# Substitutions in a minibinder against a Fimbriiglobus ruber HEAT repeat protein

The starting design was a helical minibinder of 63 residues, modelled with its first and third helices lying against a HEAT repeat protein from Fimbriiglobus ruber. All structures and binding changes described here were computed, and none was measured in the lab.

Target sequence: MLVLSAATASVQAAPPGADETVVRRLVEALKDPDLEVRQNIGLALAKIGPAAVELLTEALKDAIPERRAGAAYALSLLGPTARPALPALLDALGDKEVDVRRQVSYAISRVISSGPQPRVPAVKSDPPVVQRTPLVPAIPAAPVPPAGEKK

Starting binder sequence: SKEEAQQKGVKILKEMVKGFLKGGDKEFFKEQKAELEEVAKEMSPEDAKLFLDLADYLEKKAQ

The predicted pose of the binder on its target:
């Protein structure tokens, strides 16, 4: 039904908001303090695929700092598949908000963690060296729970 | 100013990431990291840590 989208000529006029709304809601849900919830959200973003990366890249320039930081965190969960966002992540290192710069720095390390230029791995015959945890602390950069909990 | 130092640090890190993706040699990273260390003296402690940790990661992974 969607394959050739009879509205290809109207893609610009058609609301891309269905995917954008879903991605934005997923990013907002990343404020959840439960790591499993955040990981499942990352999987959902990965299933959306390159469209999610494009939308998250645009969100790195959002006027709302919380959205910029959330976008960076979401890109970090996507890891190397978010490599196309790397130029925007590098620009965002100059963000005026320290929380955004922190999330962006972490996301860069996750996006490049596979080393120079991702390629078809010749062979993954080396057992994956899972001890290769990133030097950047993985989780501490996750968005904090809302501070608005009851006193 | 801290904003000027931050902007210089961003430029240095962009060059380091580009060199990392091309497989740049250790001397390139050593020089860029040294320049970043000088700029980081004018950054906030948080930014200095963020930028230098990323630079250190790039240098170590560029083996």
């Amino acid at each position: 039904m969607l394959v050739l989208s009879a509205a290809t000529a109207s893609v610009q006029a058609a609301p891309p908001g269905a995917d954008e709304t879903v991605v934005r809601r997923l990013v907002e849900a990343l404020k959840d303090p439960d790591l499993e919830v955040r990981q499942n959200i990352g999987l959902a973003l990965a299933k959306i695929g390159p469209a999610a990366v494009e939308l998250l890249t645009e969100a790195l320039k959002d006027a709302i700092p919380e959205r910029r930081a959330g976008a960076a965190y979401a890109l970090s969960l996507l890891g190397p598949t978010a490599r196309p966002a790397l130029p925007a992540l590098l620009d965002a290192l100059g963000d005026k908000e320290v929380d955004v710069r922190r999330q962006v720095s972490y996301a860069i390390s996750r996006v490049i963690s596979s080393g120079p230029q991702p390629r078809v791995p010749a062979v993954k015959s080396d057992p994956p060296v899972v001890q290769r945890t990133p030097l950047v602390p993985a989780i501490p950069a996750a968005p904090v729970p809302p501070a608005g909990e009851k006193k | 100013s801290k904003e000027e130092a931050q902007q210089k640090g961003v430029k240095i890190l962009k060059e380091m990431v580009k060199g990392f993706l091309k497989g740049g040699d250790k001397e390139f990273f050593k020089e860029q990291k040294a320049e970043l260390e000088e700029v980081a003296k004018e950054m906030s402690p948080e930014d200095a840590k963020l930028f230098l940790d990323l630079a250190d990661y790039l240098e170590k992974k560029a083996q």

On the binder's helix 1, V10, L13 and V17 covered a patch formed by the target's L86, L90 and L93, flanked by binder Q6 and K14. On helix 3, binder E46, D47 and L50 lay along target V98, R101 and R102, while binder F51, L54, Y57 and L58 extended the contact from target L93 to I112 and L135. Salt bridges joined binder K14 to target D91 and binder D47 to target R101.

Each trial made one substitution in the parent sequence, meaning the best design up to that point, and was compared with it.

## Trial 1: L13R

Binder L13, on helix 1, rested against target L93. The L13R substitution was predicted to reduce affinity for the target. The variant could not be placed with confidence, so its contacts were unknown. A charged group is costly to bury against a leucine, which probably counted against arginine. L13 was kept.

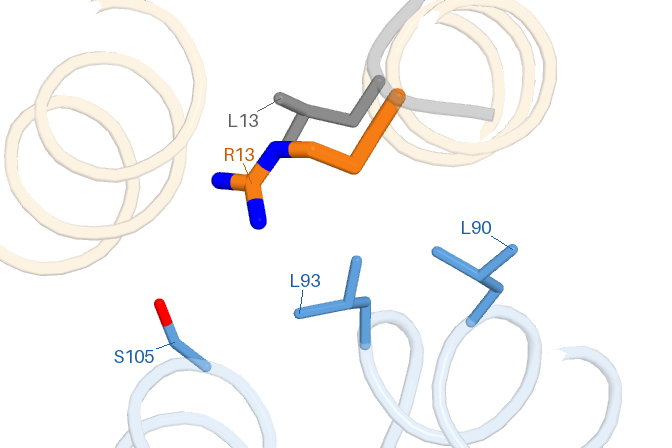
L13R near target L90, L93 and S105, with the old side chain in gray, the new one in orange and the target's residues in blue. In every panel, a dashed line is a polar contact in that particular model; the description keeps to bonds found in a majority of the models.

## Trial 2: L21K

Binder L21, further along helix 1, only grazed target R83, L86 and Q117. Predicted binding after L21K deteriorated, and no reliable pose emerged. Lysine may have been unwelcome beside the positive charge of target R83, although the original contacts were too light to explain much. The parent sequence stood.

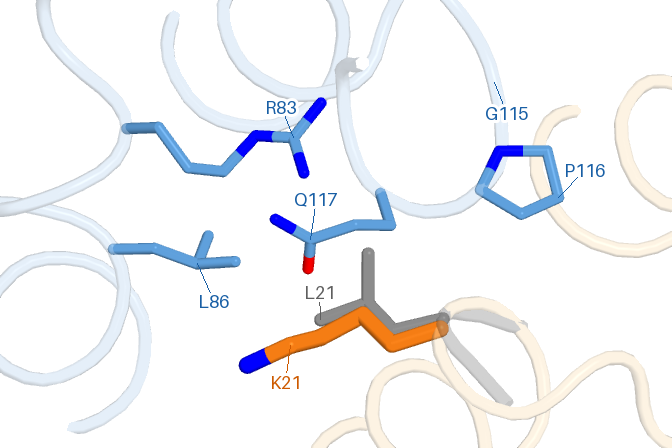
L21K, with the variant laid onto the earlier design's pose, near target R83, L86 and Q117.

## Trial 3: D47Y

Binder D47, on helix 3, lay against target R101 and formed a salt bridge with it. As a result of D47Y, computed affinity decreased. The binder's position became uncertain, plausibly because a bulky, neutral ring could not stand in for a compact carboxylate beside the arginine. The substitution was dropped.

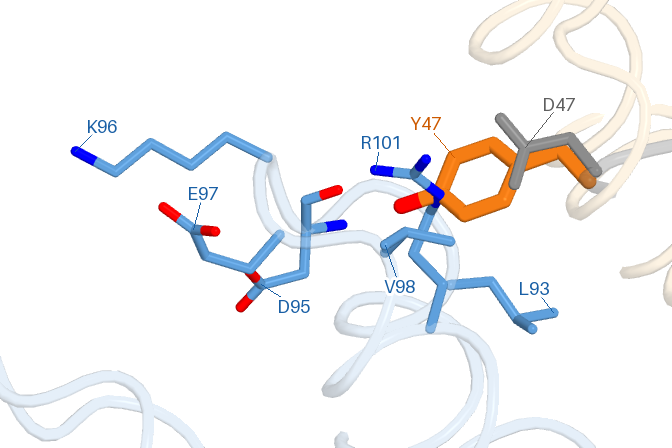
D47Y, with the variant laid onto the earlier design's pose, near target L93, V98 and R101.

## Trial 4: Q6R

Binder Q6, early in helix 1, touched target G94 and R101. Introducing Q6R was predicted to raise binding greatly, and the variant became the parent sequence.

R6 touched the same two residues, despite bringing its positive charge close to target R101. Elsewhere, binder L21 settled against target R83, and binder Y57 gained a hydrogen bond to the backbone of target S109. The flat guanidinium groups of arginines can stack despite their like charges, so arginine's shape may have suited this spot, though the contacts did not establish that.

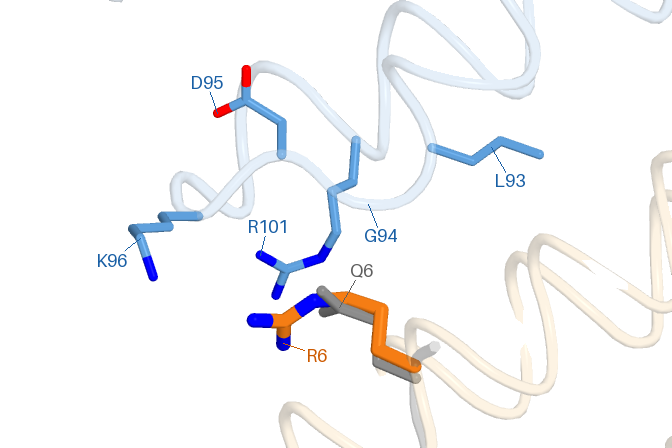
Q6R beside target G94, D95 and R101.

## Trial 5: E46D

In the new parent sequence, binder E46 on helix 3 leaned on target V98 and formed a salt bridge with target R102. The E46D substitution reduced modelled affinity. D46 hardly reached either partner. Aspartate has the same charge but is one methylene shorter, so the loss probably came down to reach. E46 stayed.

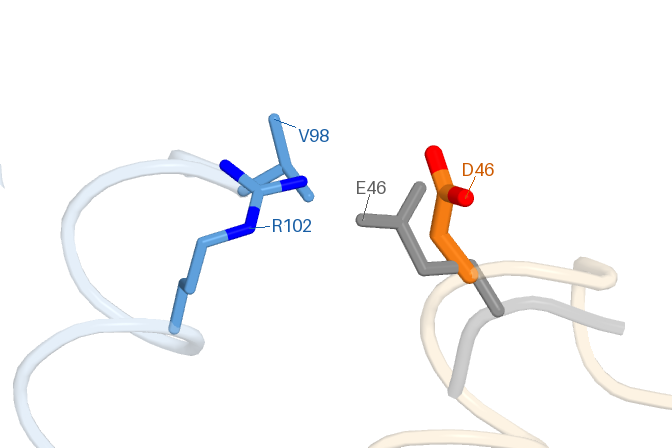
E46D beside target V98 and R102.

## Trial 6: K14I

Binder K14, on helix 1, lay across target L90 and D91 and paired its charge with the latter. Predicted binding after K14I deteriorated sharply, leaving no trustworthy pose. Lysine offers a hydrocarbon stem for the leucine and a charged tip for the aspartate, and losing that combination was the likely cost. K14 was retained.

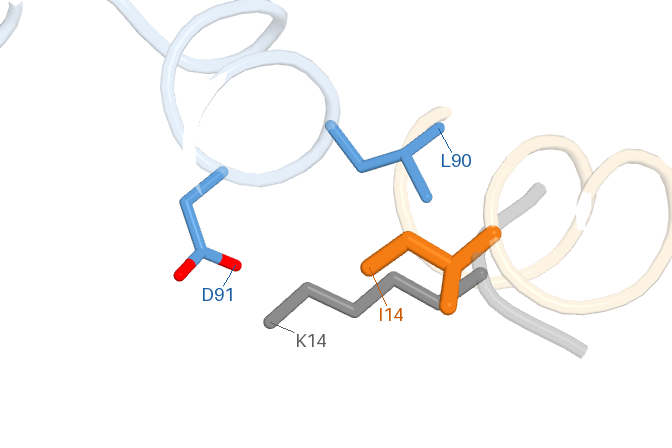
K14I beside target L90 and D91.

## Trial 7: L13I

Binder L13 still rested on target L93. As a result of L13I, predicted affinity increased, and the substitution joined Q6R in the parent sequence.

I13 kept the contact with target L93, while binder L21 no longer packed against target R83. Unlike arginine, isoleucine preserved the nonpolar character of the site. Its different branching may have fitted better, but the contacts did not show why.

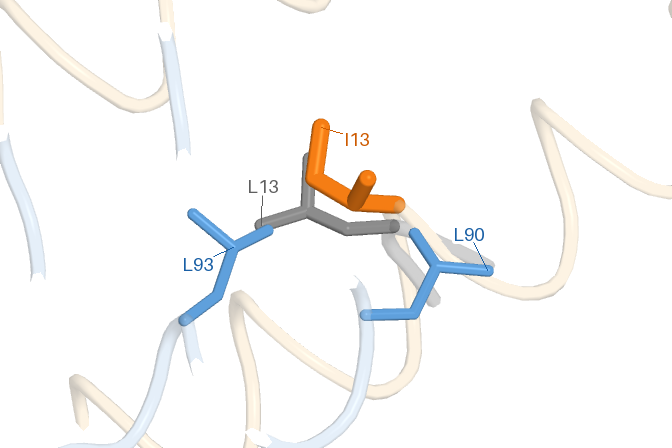
L13I beside target L90 and L93.

## Trial 8: R6S

Binder R6 sat against target G94 and R101. Introducing R6S was expected to lower binding severely, and the model gave no dependable placement. Serine was probably too short to supply the packing that glutamine and arginine had provided. The parent sequence kept R6.

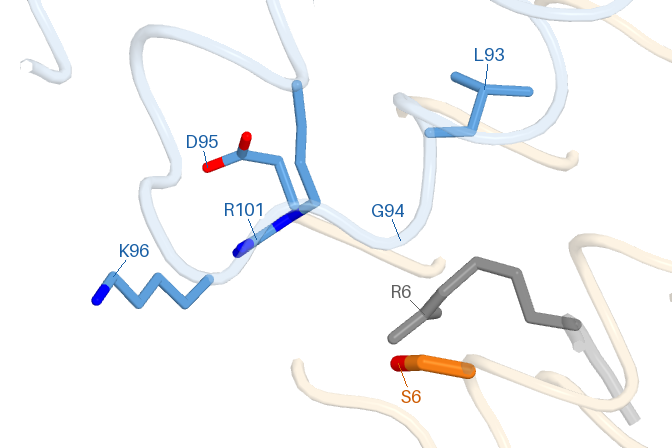
R6S near target G94, D95 and R101.

## Trial 9: L58I

Binder L58, late in helix 3, by now only brushed target I112. The L58I substitution enhanced predicted affinity and was carried forward with Q6R and L13I.

The binder shifted on the target, and I58 packed properly against target I112. Moving the side chain's branch closer to the backbone may have allowed a closer hydrophobic fit, although the shift itself could also have contributed.

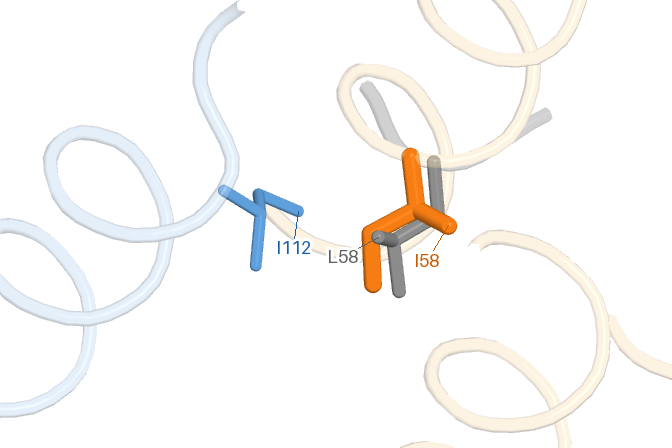
L58I beside target I112.

## Trial 10: R6K

Binder R6 remained in contact with target G94 and R101. Computed binding after R6K deteriorated markedly, so R6 stayed.

K6 touched both residues, likewise held a positive charge near target R101, and even added hydrogen bonds to the backbone of target G94 and D95. These contacts did not explain the loss. With serine also faring poorly, the inference was that arginine offered something beyond length and charge, perhaps its flat guanidinium group.

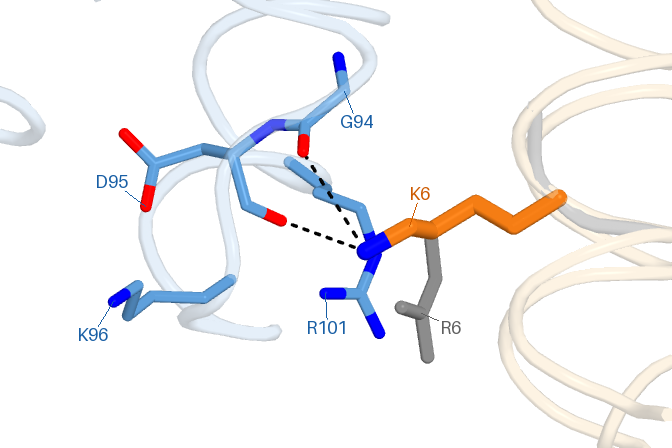
R6K, with the old binder laid onto the new pose, near target G94, D95 and R101.

## Trial 11: K14M

Binder K14 still packed against target L90 and formed its salt bridge with target D91. As a result of K14M, modelled affinity decreased steeply, and the variant was set aside.

The binder adopted a different pose, with M14 against target I108 and S109. Methionine is long and flexible like lysine, but uncharged. Together with K14I, this suggested that the charge pair helped hold helix 1 in place.

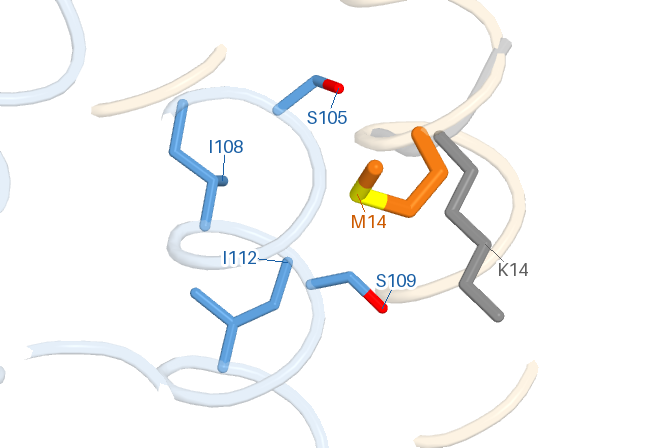
K14M, with the old binder laid onto the new pose, near target I108, S109 and I112.

## Trial 12: D47Q

Binder D47 had kept its salt bridge with target R101. Introducing D47Q was predicted to lower binding substantially, and the pose was left unresolved. Glutamine can form hydrogen bonds, but it is neutral and longer than aspartate, and either difference could have mattered. The parent sequence was unchanged.

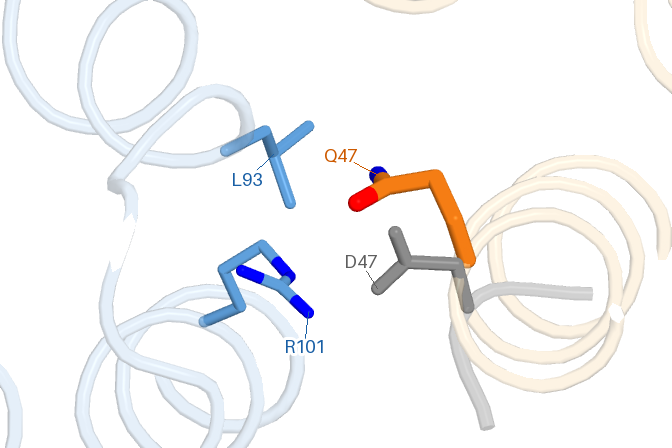
D47Q near target L93 and R101.

## Trial 13: D47E

Binder D47, both packed against and paired with target R101, was next changed to glutamate. The D47E substitution strongly reduced predicted affinity and was not kept.

E47 preserved the salt bridge, but the binder moved. Binder E46 lost its packing on target V98, binder F51 on target L93, and binder L54 on target S109. The extra methylene apparently displaced helix 3, implying that this position needed aspartate's short reach as well as its charge.

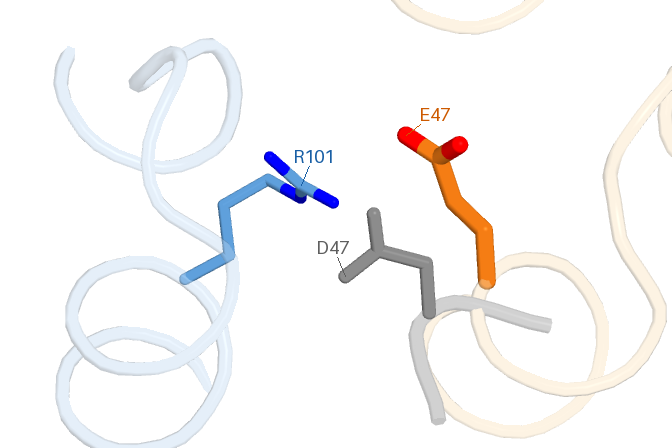
D47E beside target R101.

## Trial 14: F20Y

Binder F20, on helix 1, lay against target I112 in the parent sequence. Predicted binding after F20Y remained comparable. Y20 formed a hydrogen bond to the backbone of target I112 in place of the packing contact, and the two interactions may have been of similar worth. With no clear gain, F20 stayed.

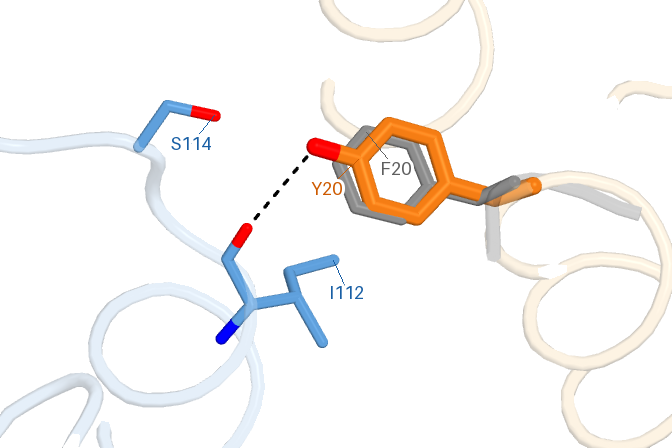
F20Y beside target I112 and S114.

## Trial 15: L54Q

Binder L54, on helix 3, nestled among target L93, S105, I108 and S109. With L54Q, computed affinity held about level, and the parent sequence kept leucine.

Q54 formed hydrogen bonds to both target serines and still touched target I108. Binder L50 gained packing on target S105, while binder D47 lost its packing on target R101. The site's mixed character probably let polar contacts make up for lost hydrophobic ones.

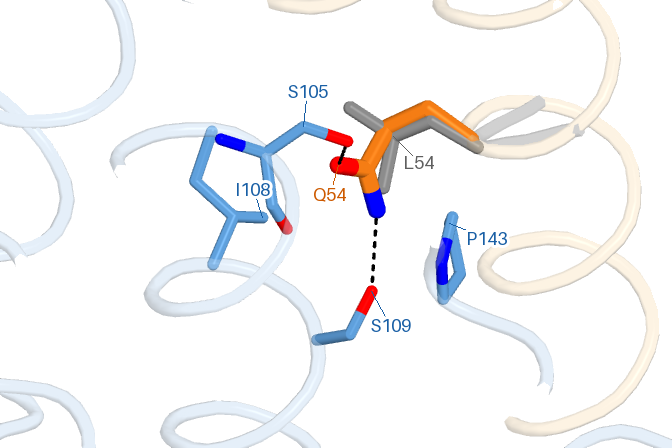
L54Q, with the old binder laid onto the new pose, near target S105, I108 and S109.

## Trial 16: V10A

Binder V10, on helix 1, sat against target L93. Introducing V10A was predicted to lower binding, so valine was retained.

A10 still touched target L93. Binder Q7 gained a hydrogen bond to the backbone of target G94, and binder F20 met target G115 and P116, but binder D47 no longer packed against target R101. The new contacts seemingly failed to offset that loss and alanine's thinner coverage of the leucine.

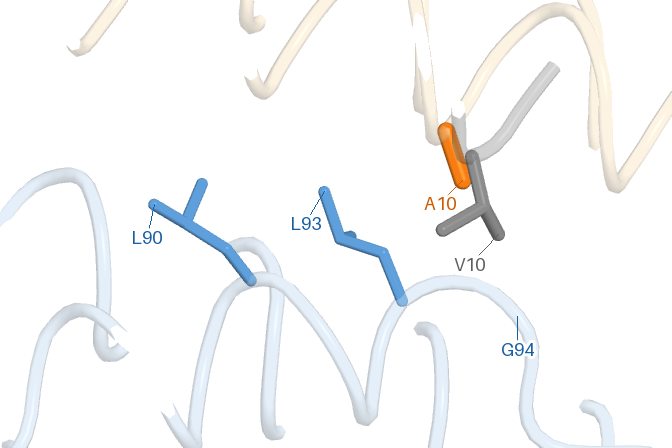
V10A near target L90, L93 and G94.

## The final design

The best design combined Q6R, L13I and L58I. Its modelled interface was confident, and its predicted binding was far better than that of the starting design.

Final binder sequence: SKEEARQKGVKIIKEMVKGFLKGGDKEFFKEQKAELEEVAKEMSPEDAKLFLDLADYIEKKAQ

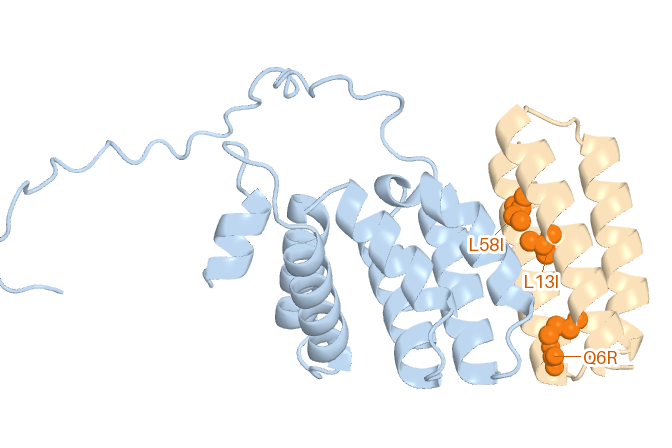
The whole final complex, with the target in pale blue, the binder in pale orange and the side chains that differ from the start as orange spheres.

## What this target wants from a binder

The predictions favored nonpolar coverage of target L86, L90 and L93, supplied by binder V10, I13, V17 and F51, and of target I112, supplied by binder F20, Y57 and I58. Isoleucine was preferred to leucine at binder positions 13 and 58, and valine to alanine at position 10. There was some latitude at binder position 20, which accepted tyrosine, and at position 54, where glutamine could engage target S105 and S109.

Around these hydrophobic contacts, the predictions favored particular charged side chains: binder R6 against target G94 and R101, binder K14 paired with target D91, binder D47 paired with target R101, and binder E46 reaching target V98. They disfavored a positive charge at binder positions 13 and 21, and neutral replacements at positions 6, 14 and 47. Keeping the charge was not enough, since R6K, E46D and D47E all lowered predicted binding, which suggested that length and shape mattered as well.